The target is a DUF4160 domain-containing protein from Spirochaetales.

Target sequence: MPQIFSIGGYVIYFWSDEGEPKEPVHVHVAQGKPQKNGTKIWITKSMHCIVAHNKSKIPMHILNDIMSVIEIRAPYICSEWQKHFEGISFYC

Starting nanobody, numbered sequentially along the chain: EVQLQASGGGLVQAGGSLRLSCAASGRTSSILMMAWFRQAPGKEREFVTAIFVRTGLASYTDSVKGRFTISRDNAKNTVYLEMNSLKPEDTAVYYCATIYYGEAGGKTIEDAFQYWGQGTQVTVSS

The two are predicted to dock like this:
């Protein structure tokens, strides 16, 4: 089940009930509602964003604004990730 | 630091319209988002709408969609809230607030708004 918040008509989420406990912390971004091909964003140890892929083709100027909010919210997101997956690692 | 000046409130009959303004001064170049919140007597403050200053992308709470429009004038560092088809339930003090790029956030979206203006009263009579 997704853990979500919304901003600017986009949802930011991670799949809390998938078997992803070994991946570094990340979120997906999709317009409207959670999707399989949601844009994937790594959250780094320094609480910055790296685009893993942009398969949902969000325009970069919009994605940059959204990533700025993700960075502001990153400590909360990481806390929720640790709660759901009982551990956390970072892409870098 | 940014200072936010909200204005444009007043008394209006149900079905009427008002336009609120929020002018930002001081440190305005790092503003990511500007938003409107409202607080009715005896209720918690609630999110109404927000706009990304750079892109103009806007978000609205469900109860105001189709009736309220947020817009920006970046030359004046001002956002506007055009409120149409007003209802008595819209009666509240309306606050504007900002999020800056790179500033620490909190657990809720409301916690992420670091700087708040004085409110402007909107009263909608039946």
């Amino acid at each position: 089940m997704p853990q979500i918040f919304s901003i600017g008509g986009y949802v930011i989420y991670f799949w809390s009930d998938e078997g992803e406990p070994k991946e570094p912390v990340h979120v997906h971004v999709a317009q409207g509602k959670p999707q399989k091909n949601g844009t994937k964003i790594w959250i780094t140890k320094s609480m910055h964003c790296i685009v893993a892929h942009n398969k949902s083709k969000i325009p970069m100027h919009i994605l940059n604004d959204i990533m700025s909010v993700i960075e502001i919210r990153a400590p909360y997101i990481c806390s929720e990730w640790q709660k759901h997956f009982e551990g956390i690692s970072f892409y870098c | 630091e940014v200072q936010l000046q909200a204005s444009g409130g007043g008394l209006v009959q149900a079905g009427g319209s008002l336009r609120l303004s929020c002018a930002a001064s001081g440190r305005t170049s790092s503003i990511l988002m500007m938003a409107w919140f409202r607080q009715a007597p005896g209720k918690e403050r609630e999110f109404v709408t927000a706009i990304f200053v750079r892109t103009g992308l806007a978000s609205y709470t469900d109860s105001v969609k189709g009736r309220f429009t947020i817009s920006r004038d970046n030359a004046k560092n001002t956002v506007y809230l055009e409120m149409n088809s007003l209802k008595p339930e819209d009666t509240a003090v309306y606050y504007c607030a900002t999020i800056y790029y790179g500033e620490a956030g909190g657990k809720t979206i409301e916690d992420a708004f670091q700087y708040w203006g004085q409110g402007t009263q909107v009263t909608v009579s039946s």

All structures and binding effects described here were inferred by computation, and none was observed in an experiment.

The first design combined p.Ala104Trp and p.Gly106Gln in the nanobody's CDR3. Ala104 had grazed the target's Ile72, and Gly106 had made a backbone hydrogen bond to the target's Arg73. The pair was predicted to bind worse than the starting nanobody, which remained the working design. No reliable binding arrangement emerged. The bulky tryptophan may have crowded the loop, or the loop may have needed glycine's flexibility.

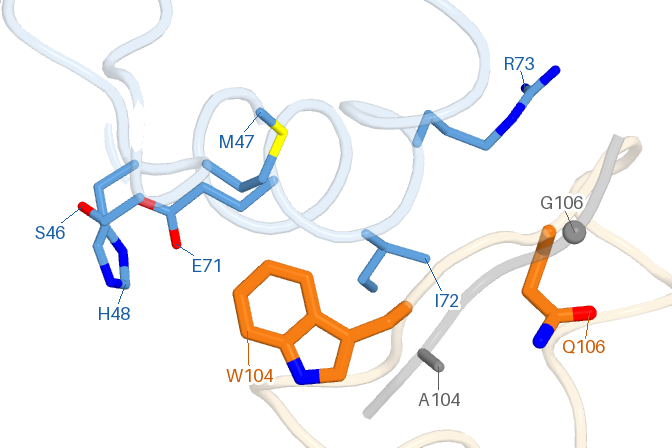
The swaps p.Ala104Trp and p.Gly106Gln near target Ser46, Met47, Ile72 and Arg73, with old side chains gray, new ones orange and target residues blue. Each close-up shows one of several predicted models, with close polar atoms joined by dashes; some don't hold up in repeat predictions, and the text doesn't count them.

Next came p.Ser59Pro in CDR2 with p.Tyr101Lys in CDR3. Ser59 had lightly touched the target's Gly8, while Tyr101 had rested against its Ser68. The swaps were expected to reduce affinity sharply and were dropped. The nanobody could not be placed with confidence. Proline restricts the backbone and lysine puts a charge where a ring had been, so either could have been responsible.

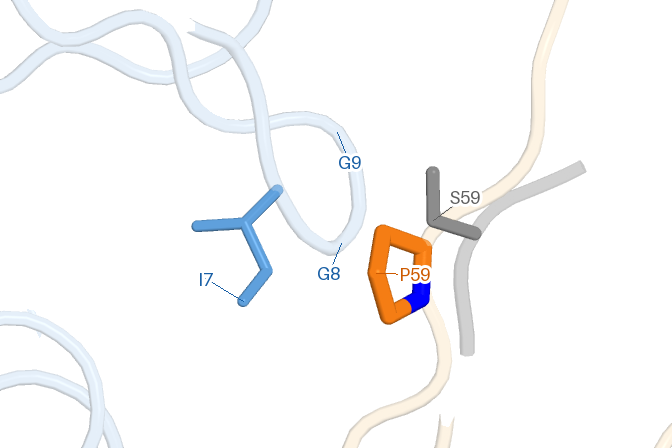
The swap p.Ser59Pro beside target Ile7, Gly8 and Gly9.

Another design paired p.Phe52Asn with p.Tyr101Thr. Besides the contact between Tyr101 and target Ser68, this involved CDR2's Phe52, whose ring lay against the target's Ile7, Asp65 and Val69. Binding was predicted to be far worse, and the working design stood. The modelled complex was too uncertain to read. A small, polar asparagine would plausibly cover Ile7 and Val69 poorly, although the simultaneous loss of the tyrosine left the cause open.

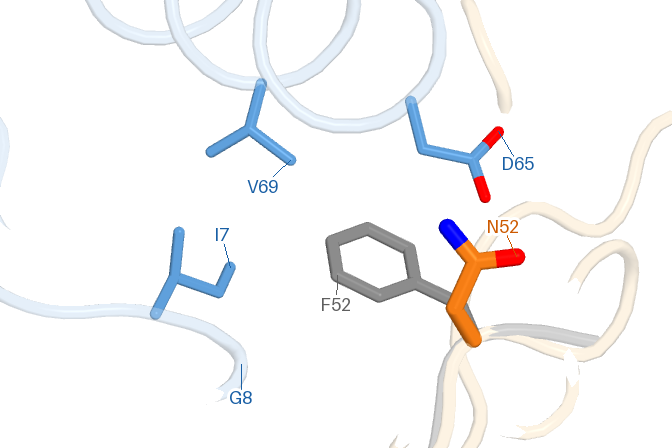
The swap p.Phe52Asn, laid onto the earlier design's pose, with target Ile7, Gly8, Asp65 and Val69.

The swaps p.Glu103Val and p.Ala104Arg changed adjacent CDR3 residues, each of which had only brushed the target's Ile72. This variant was predicted to bind better and became the working design. Val103 still just reached Ile72, but Arg104 hydrogen-bonded to the backbone of target Ser46 and lay against target Met47. The binder's Ile109 gained contact with target Arg73, while its Tyr101 and Lys107 drew away from target Ser68 and Tyr76, respectively. Removing a charge beside the nonpolar Ile72 may have helped, as may arginine's reach, but neither swap was tested alone.

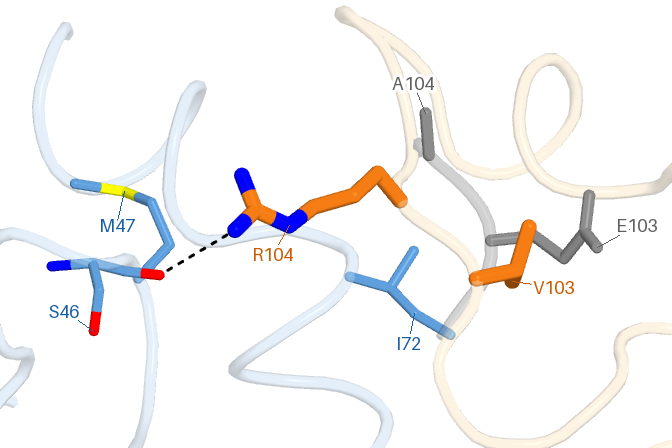
The swaps p.Glu103Val and p.Ala104Arg near target Ser46, Met47 and Ile72.

The following design made p.Arg104Ser and p.Ala112Thr in CDR3. Arg104 had held its new contacts with target Ser46 and Met47, and Ala112 had sat at the fringe of target Ile72. Predicted affinity was about unchanged, so neither swap was kept. Ser104 only skimmed target Ile72 and Pro75, while Thr112 hydrogen-bonded to target Arg73. The binder's Tyr101 returned to Ser68, but its Ile99 left Ile72 and its Ile109 left Arg73. Gains and losses may have cancelled, or the arginine's contacts may have mattered little.

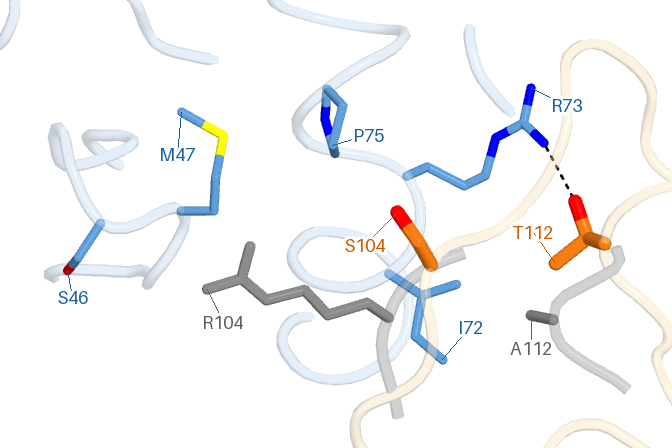
The swaps p.Arg104Ser and p.Ala112Thr among target Ser46, Met47, Ile72, Arg73 and Pro75.

In CDR1, p.Leu32Trp replaced a leucine that had leaned on Ser68 in a target helix. This swap was expected to reduce affinity greatly and was discarded. No dependable complex was obtained. Tryptophan is hydrophobic like leucine, but its broad, rigid ring system was probably too large for the space against the helix.

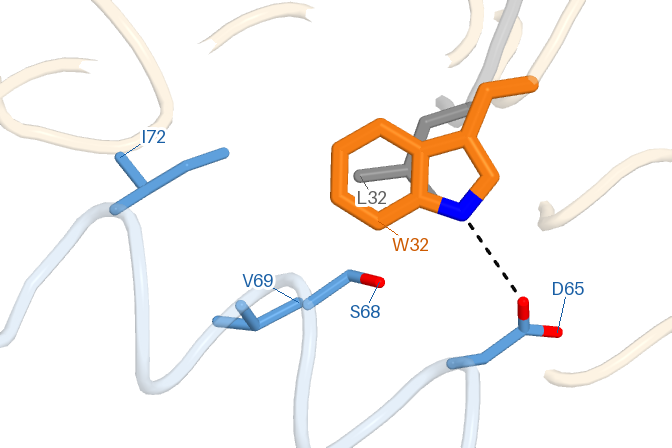
The swap p.Leu32Trp facing target Asp65, Ser68, Val69 and Ile72.

At the same position, p.Leu32Ile exchanged the leucine touching target Ser68 for its isomer. The design was predicted to bind worse, so leucine stayed. Ile32 still met Ser68, but the binder's Arg104 lost its hold on target Ser46 and Met47. Isoleucine branches closer to the backbone, and that difference in shape may have shifted how the nanobody sat.

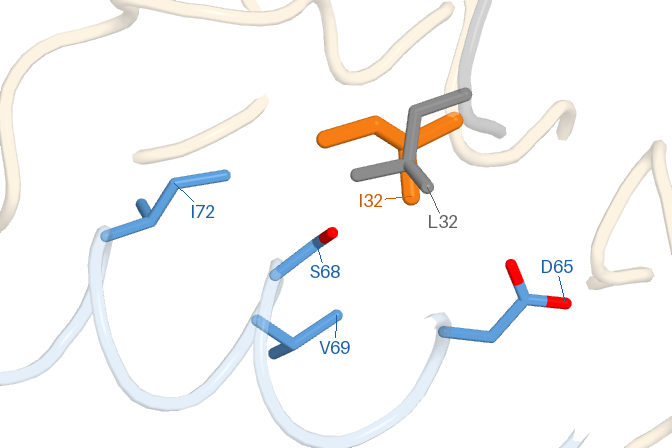
The swap p.Leu32Ile near target Asp65, Ser68, Val69 and Ile72.

With p.Ser59Ile, a larger, nonpolar side chain replaced a CDR2 serine that by now lay against the target's Ile7. Reduced affinity was expected, and the swap was set aside. Ile59 kept the Ile7 contact, but in CDR3, Arg104 parted from target Ser46 and Met47, and Gly105 lost its backbone hydrogen bond with target Ile72. The added bulk may have nudged the binder out of register.

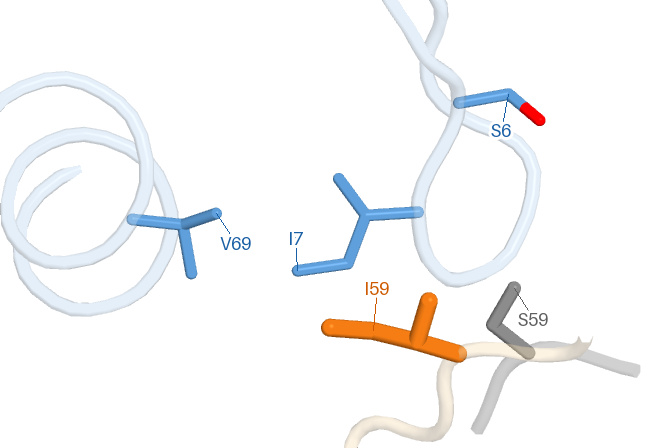
The swap p.Ser59Ile beside target Ser6, Ile7 and Val69.

One residue earlier in CDR2, p.Ala58Pro altered an alanine whose backbone had been hydrogen-bonded to that of the target's Gly8. The swap was expected to enhance affinity and entered the working design. Pro58 made only glancing contact with target Gly8 and Gly9. The binder's Met33 gained contact with target Ile7, while its Arg104 lost the bond to target Ser46. These contacts did not readily explain the gain. Proline may have stiffened CDR2 in a shape suited to the target.

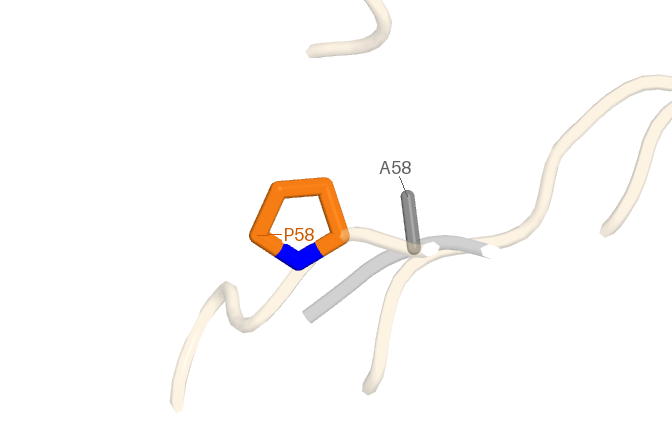
The swap p.Ala58Pro, with no target residue close enough to be drawn.

The swap p.Leu32Val shortened the CDR1 side chain that rested on target Ser68. The resulting nanobody was predicted to bind far worse and was not pursued. Its position on the target was uncertain. Valine has isoleucine's early branch with less reach, so it probably filled leucine's place even less well.

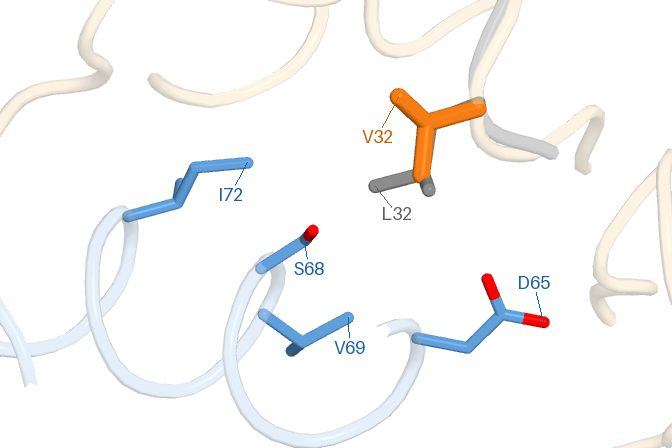
The swap p.Leu32Val opposite target Asp65, Ser68, Val69 and Ile72.

Two conservative CDR3 swaps followed, p.Tyr101Phe and p.Ile109Leu. Tyr101 had been back against the target's Ser68, and Ile109 against its Arg73. Together they were predicted to bind better, and both joined the working design. Phe101 had only a faint contact with Ser68, whereas Leu109 kept Arg73 and also reached the target's Val69. Leucine's more distant branch may have extended the nonpolar contact along the helix, though this design alone could not separate the two swaps.

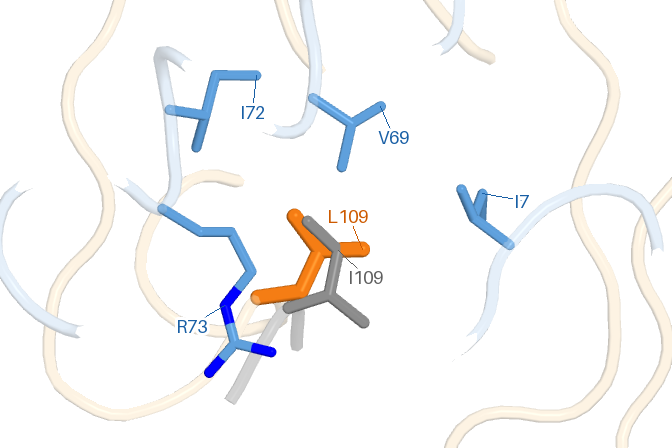
The swap p.Ile109Leu among target Ile7, Val69, Ile72 and Arg73.

The next design carried p.Arg104Ile and p.Lys107Asp in CDR3. Arg104 by then only skirted target Ser46, Met47, Ile72 and Pro75, while Lys107 made a backbone hydrogen bond to target Arg73. The pair was expected to leave affinity much the same and was not adopted. Ile104 settled against Pro75, and Asp107 preserved the hydrogen bond. A bond made through the backbone can survive a reversal of side-chain charge, which may explain the tolerance.

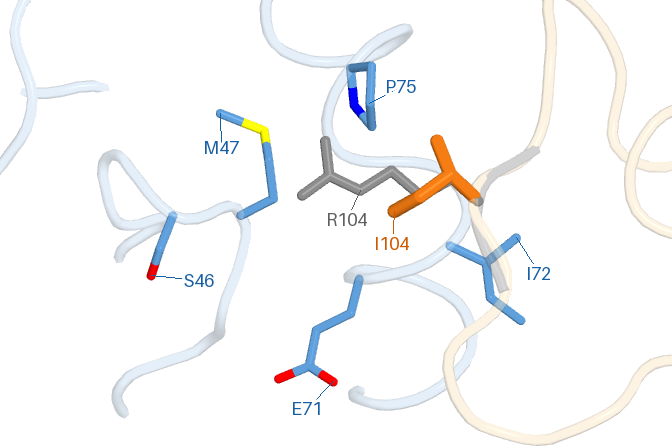
The swap p.Arg104Ile near target Ser46, Met47, Ile72 and Pro75.

The reversal p.Phe101Tyr restored the hydroxyl to a CDR3 ring that had hardly reached target Ser68. It was predicted to bind about equally well, and the working design kept phenylalanine. Tyr101 pressed on Ser68 again, while the binder's Arg54 lost its salt bridge with target Asp65 and its Ser59 lost contact with target Ile7. Since either ring served, the earlier gain most likely came from p.Ile109Leu.

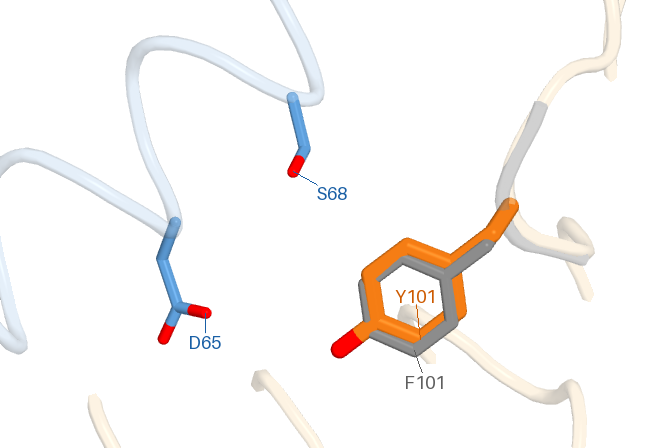
The swap p.Phe101Tyr beside target Asp65 and Ser68.

In CDR2, p.Ser59Tyr replaced a serine that touched the target's Ile7 and hydrogen-bonded to the backbone of its Gly8. A large drop in affinity was predicted, and serine was retained. Tyr59 lay against target Ser6 and Ile7 but lacked that bond. The binder's Leu57 gained contact with Ile7, and its Pro58 and Arg104 bonded to the backbones of target Gly8 and Ser46, respectively. However, its Met33, Val103 and Lys107 lost their respective contacts with target Ile7, Ile72 and Arg73. As with isoleucine, extra bulk here seemed to unsettle CDR3.

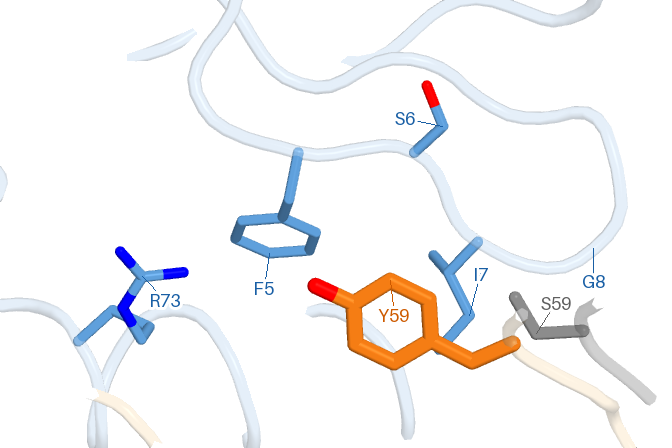
The swap p.Ser59Tyr near target Phe5, Ser6, Ile7, Gly8 and Arg73.

The swap p.Leu32Glu put an acidic side chain in place of the CDR1 leucine on target Ser68. This design was predicted to bind much worse and was rejected. It yielded no trustworthy model of the complex. Glutamate would be costly to bury near the target's Val69 and Ile72, and the target's Asp65 may also have repelled it.

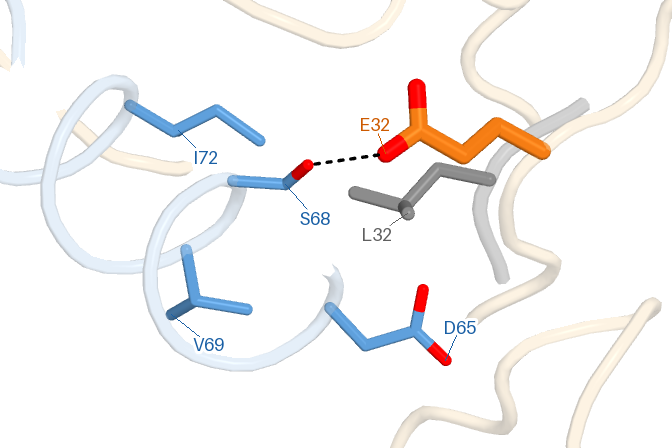
The swap p.Leu32Glu facing target Asp65, Ser68, Val69 and Ile72.

Another design joined p.Leu32Val in CDR1 to p.Ala112Leu in CDR3. Leu32 had contacted the target's Ser68, and Ala112 had grazed its Ile72. The combination was expected to reduce affinity severely, leaving the working design as it was. Its placement could not be established. Valine had already fared this poorly alone, so the result showed only that Leu112 did not rescue it.

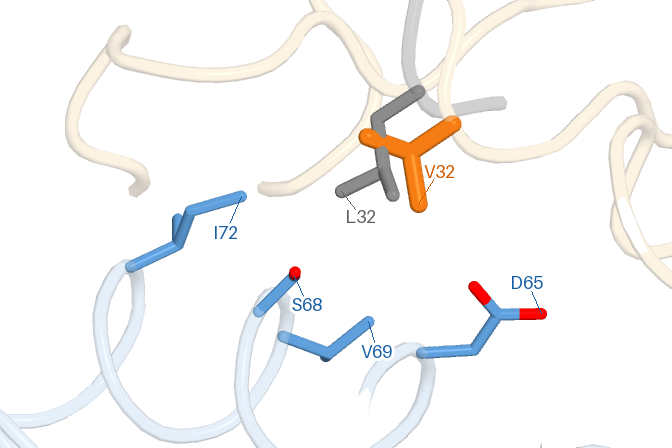
The swap p.Leu32Val beside target Asp65, Ser68, Val69 and Ile72.

With p.Gly105Ile, a side chain was added to the CDR3 glycine whose backbone was hydrogen-bonded to that of target Ile72. The variant was predicted to bind worse, and glycine stayed. Ile105 kept the bond and added side-chain contact with Ile72, but the binder's Val103 lost its own contact there. The isoleucine may simply have displaced its neighbour while straining a loop better suited to glycine.

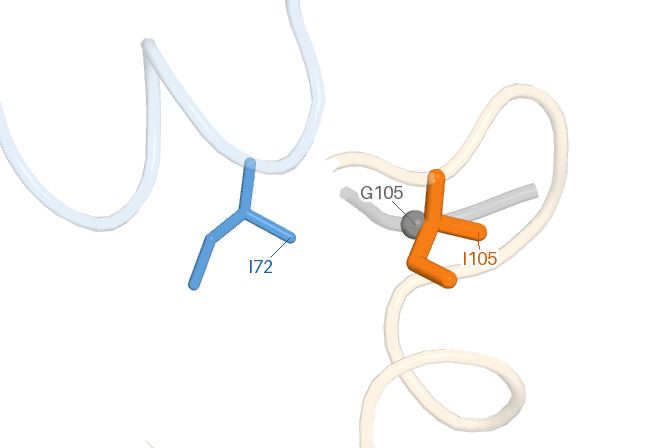
The swap p.Gly105Ile next to target Ile72.

An aromatic ring came in with p.Leu32Phe, at the CDR1 position where leucine met target Ser68. Affinity was expected to fall steeply, and the swap was not carried forward. Phe32 spread across target Asp65, Ser68, Val69 and Ile72, yet the binder's Met33 left target Ile7, its Val103 left Ile72, and its Lys107 lost the backbone bond to target Arg73. The ring probably acted as a wedge, making local contact at the expense of the wider fit.

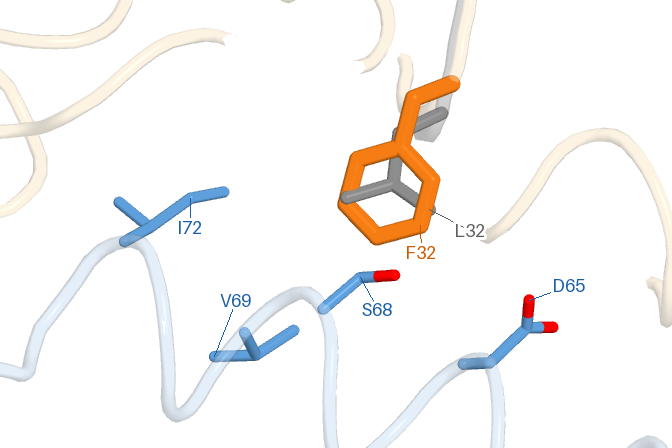
The swap p.Leu32Phe among target Asp65, Ser68, Val69 and Ile72.

Within CDR2, p.Phe52Asn was paired with p.Leu57Ile. Phe52 had covered the target's Ile7, Asp65 and Val69, and Leu57 had rested on its Gly8 and Tyr10. The design was predicted to bind far worse, and both swaps were dropped. No credible arrangement was found. Both designs containing Asn52 had fared alike, which pointed to the loss of the phenylalanine ring, although that swap was never tested alone.

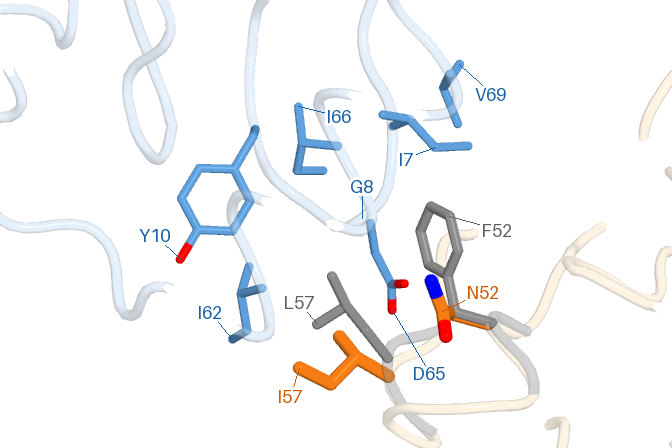
The swaps p.Phe52Asn and p.Leu57Ile, laid onto the earlier design's pose, with target Ile7, Gly8, Tyr10, Asp65 and Val69.

The best design overall carried p.Ala58Pro, p.Tyr101Phe, p.Glu103Val, p.Ala104Arg and p.Ile109Leu. It was predicted to bind far better than the starting nanobody, with a confidently modelled interface.

Final sequence: EVQLQASGGGLVQAGGSLRLSCAASGRTSSILMMAWFRQAPGKEREFVTAIFVRTGLPSYTDSVKGRFTISRDNAKNTVYLEMNSLKPEDTAVYYCATIYFGVRGGKTLEDAFQYWGQGTQVTVSS

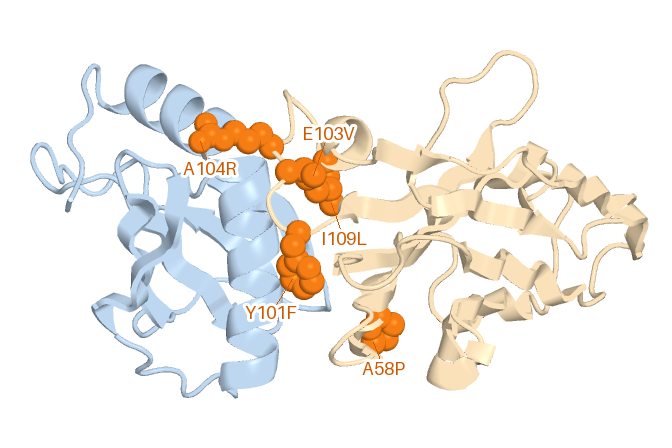
The whole final complex, with the target pale blue, the binder pale orange and side chains that differ from the start as orange spheres.

For this target, the predictions favored closely fitted nonpolar side chains on Ile7 and on the helical surface formed by Ser68, Val69 and Ile72. The binder's Leu32 on Ser68 outperformed every replacement tried. Its Phe52 bridged Ile7 and Val69, supported by Met33 on Ile7 and Leu57 on target Gly8 and Tyr10. In CDR3, Ile99 and Val103 covered Ile72, and Leu109 spanned Val69 and target Arg73.

Polar contacts completed the modelled interface. The binder's Arg54 and Thr55 engaged target Asp65 through a salt bridge and a hydrogen bond, though neither was varied. Its small Ser59 bonded to the backbone of Gly8, with proline preferred beside it at 58, while the backbones of its Gly105 and Lys107 bonded to Ile72 and Arg73. Binder positions 104 and 107 appeared more forgiving, and 101 accepted phenylalanine or tyrosine.

The predictions argued against changing the size, branching or charge of the binder's Leu32, enlarging its Ser59 or Gly105, and probably removing the ring at 52. They favored side chains that left all three loops seated over those that added contact in one place and loosened it elsewhere.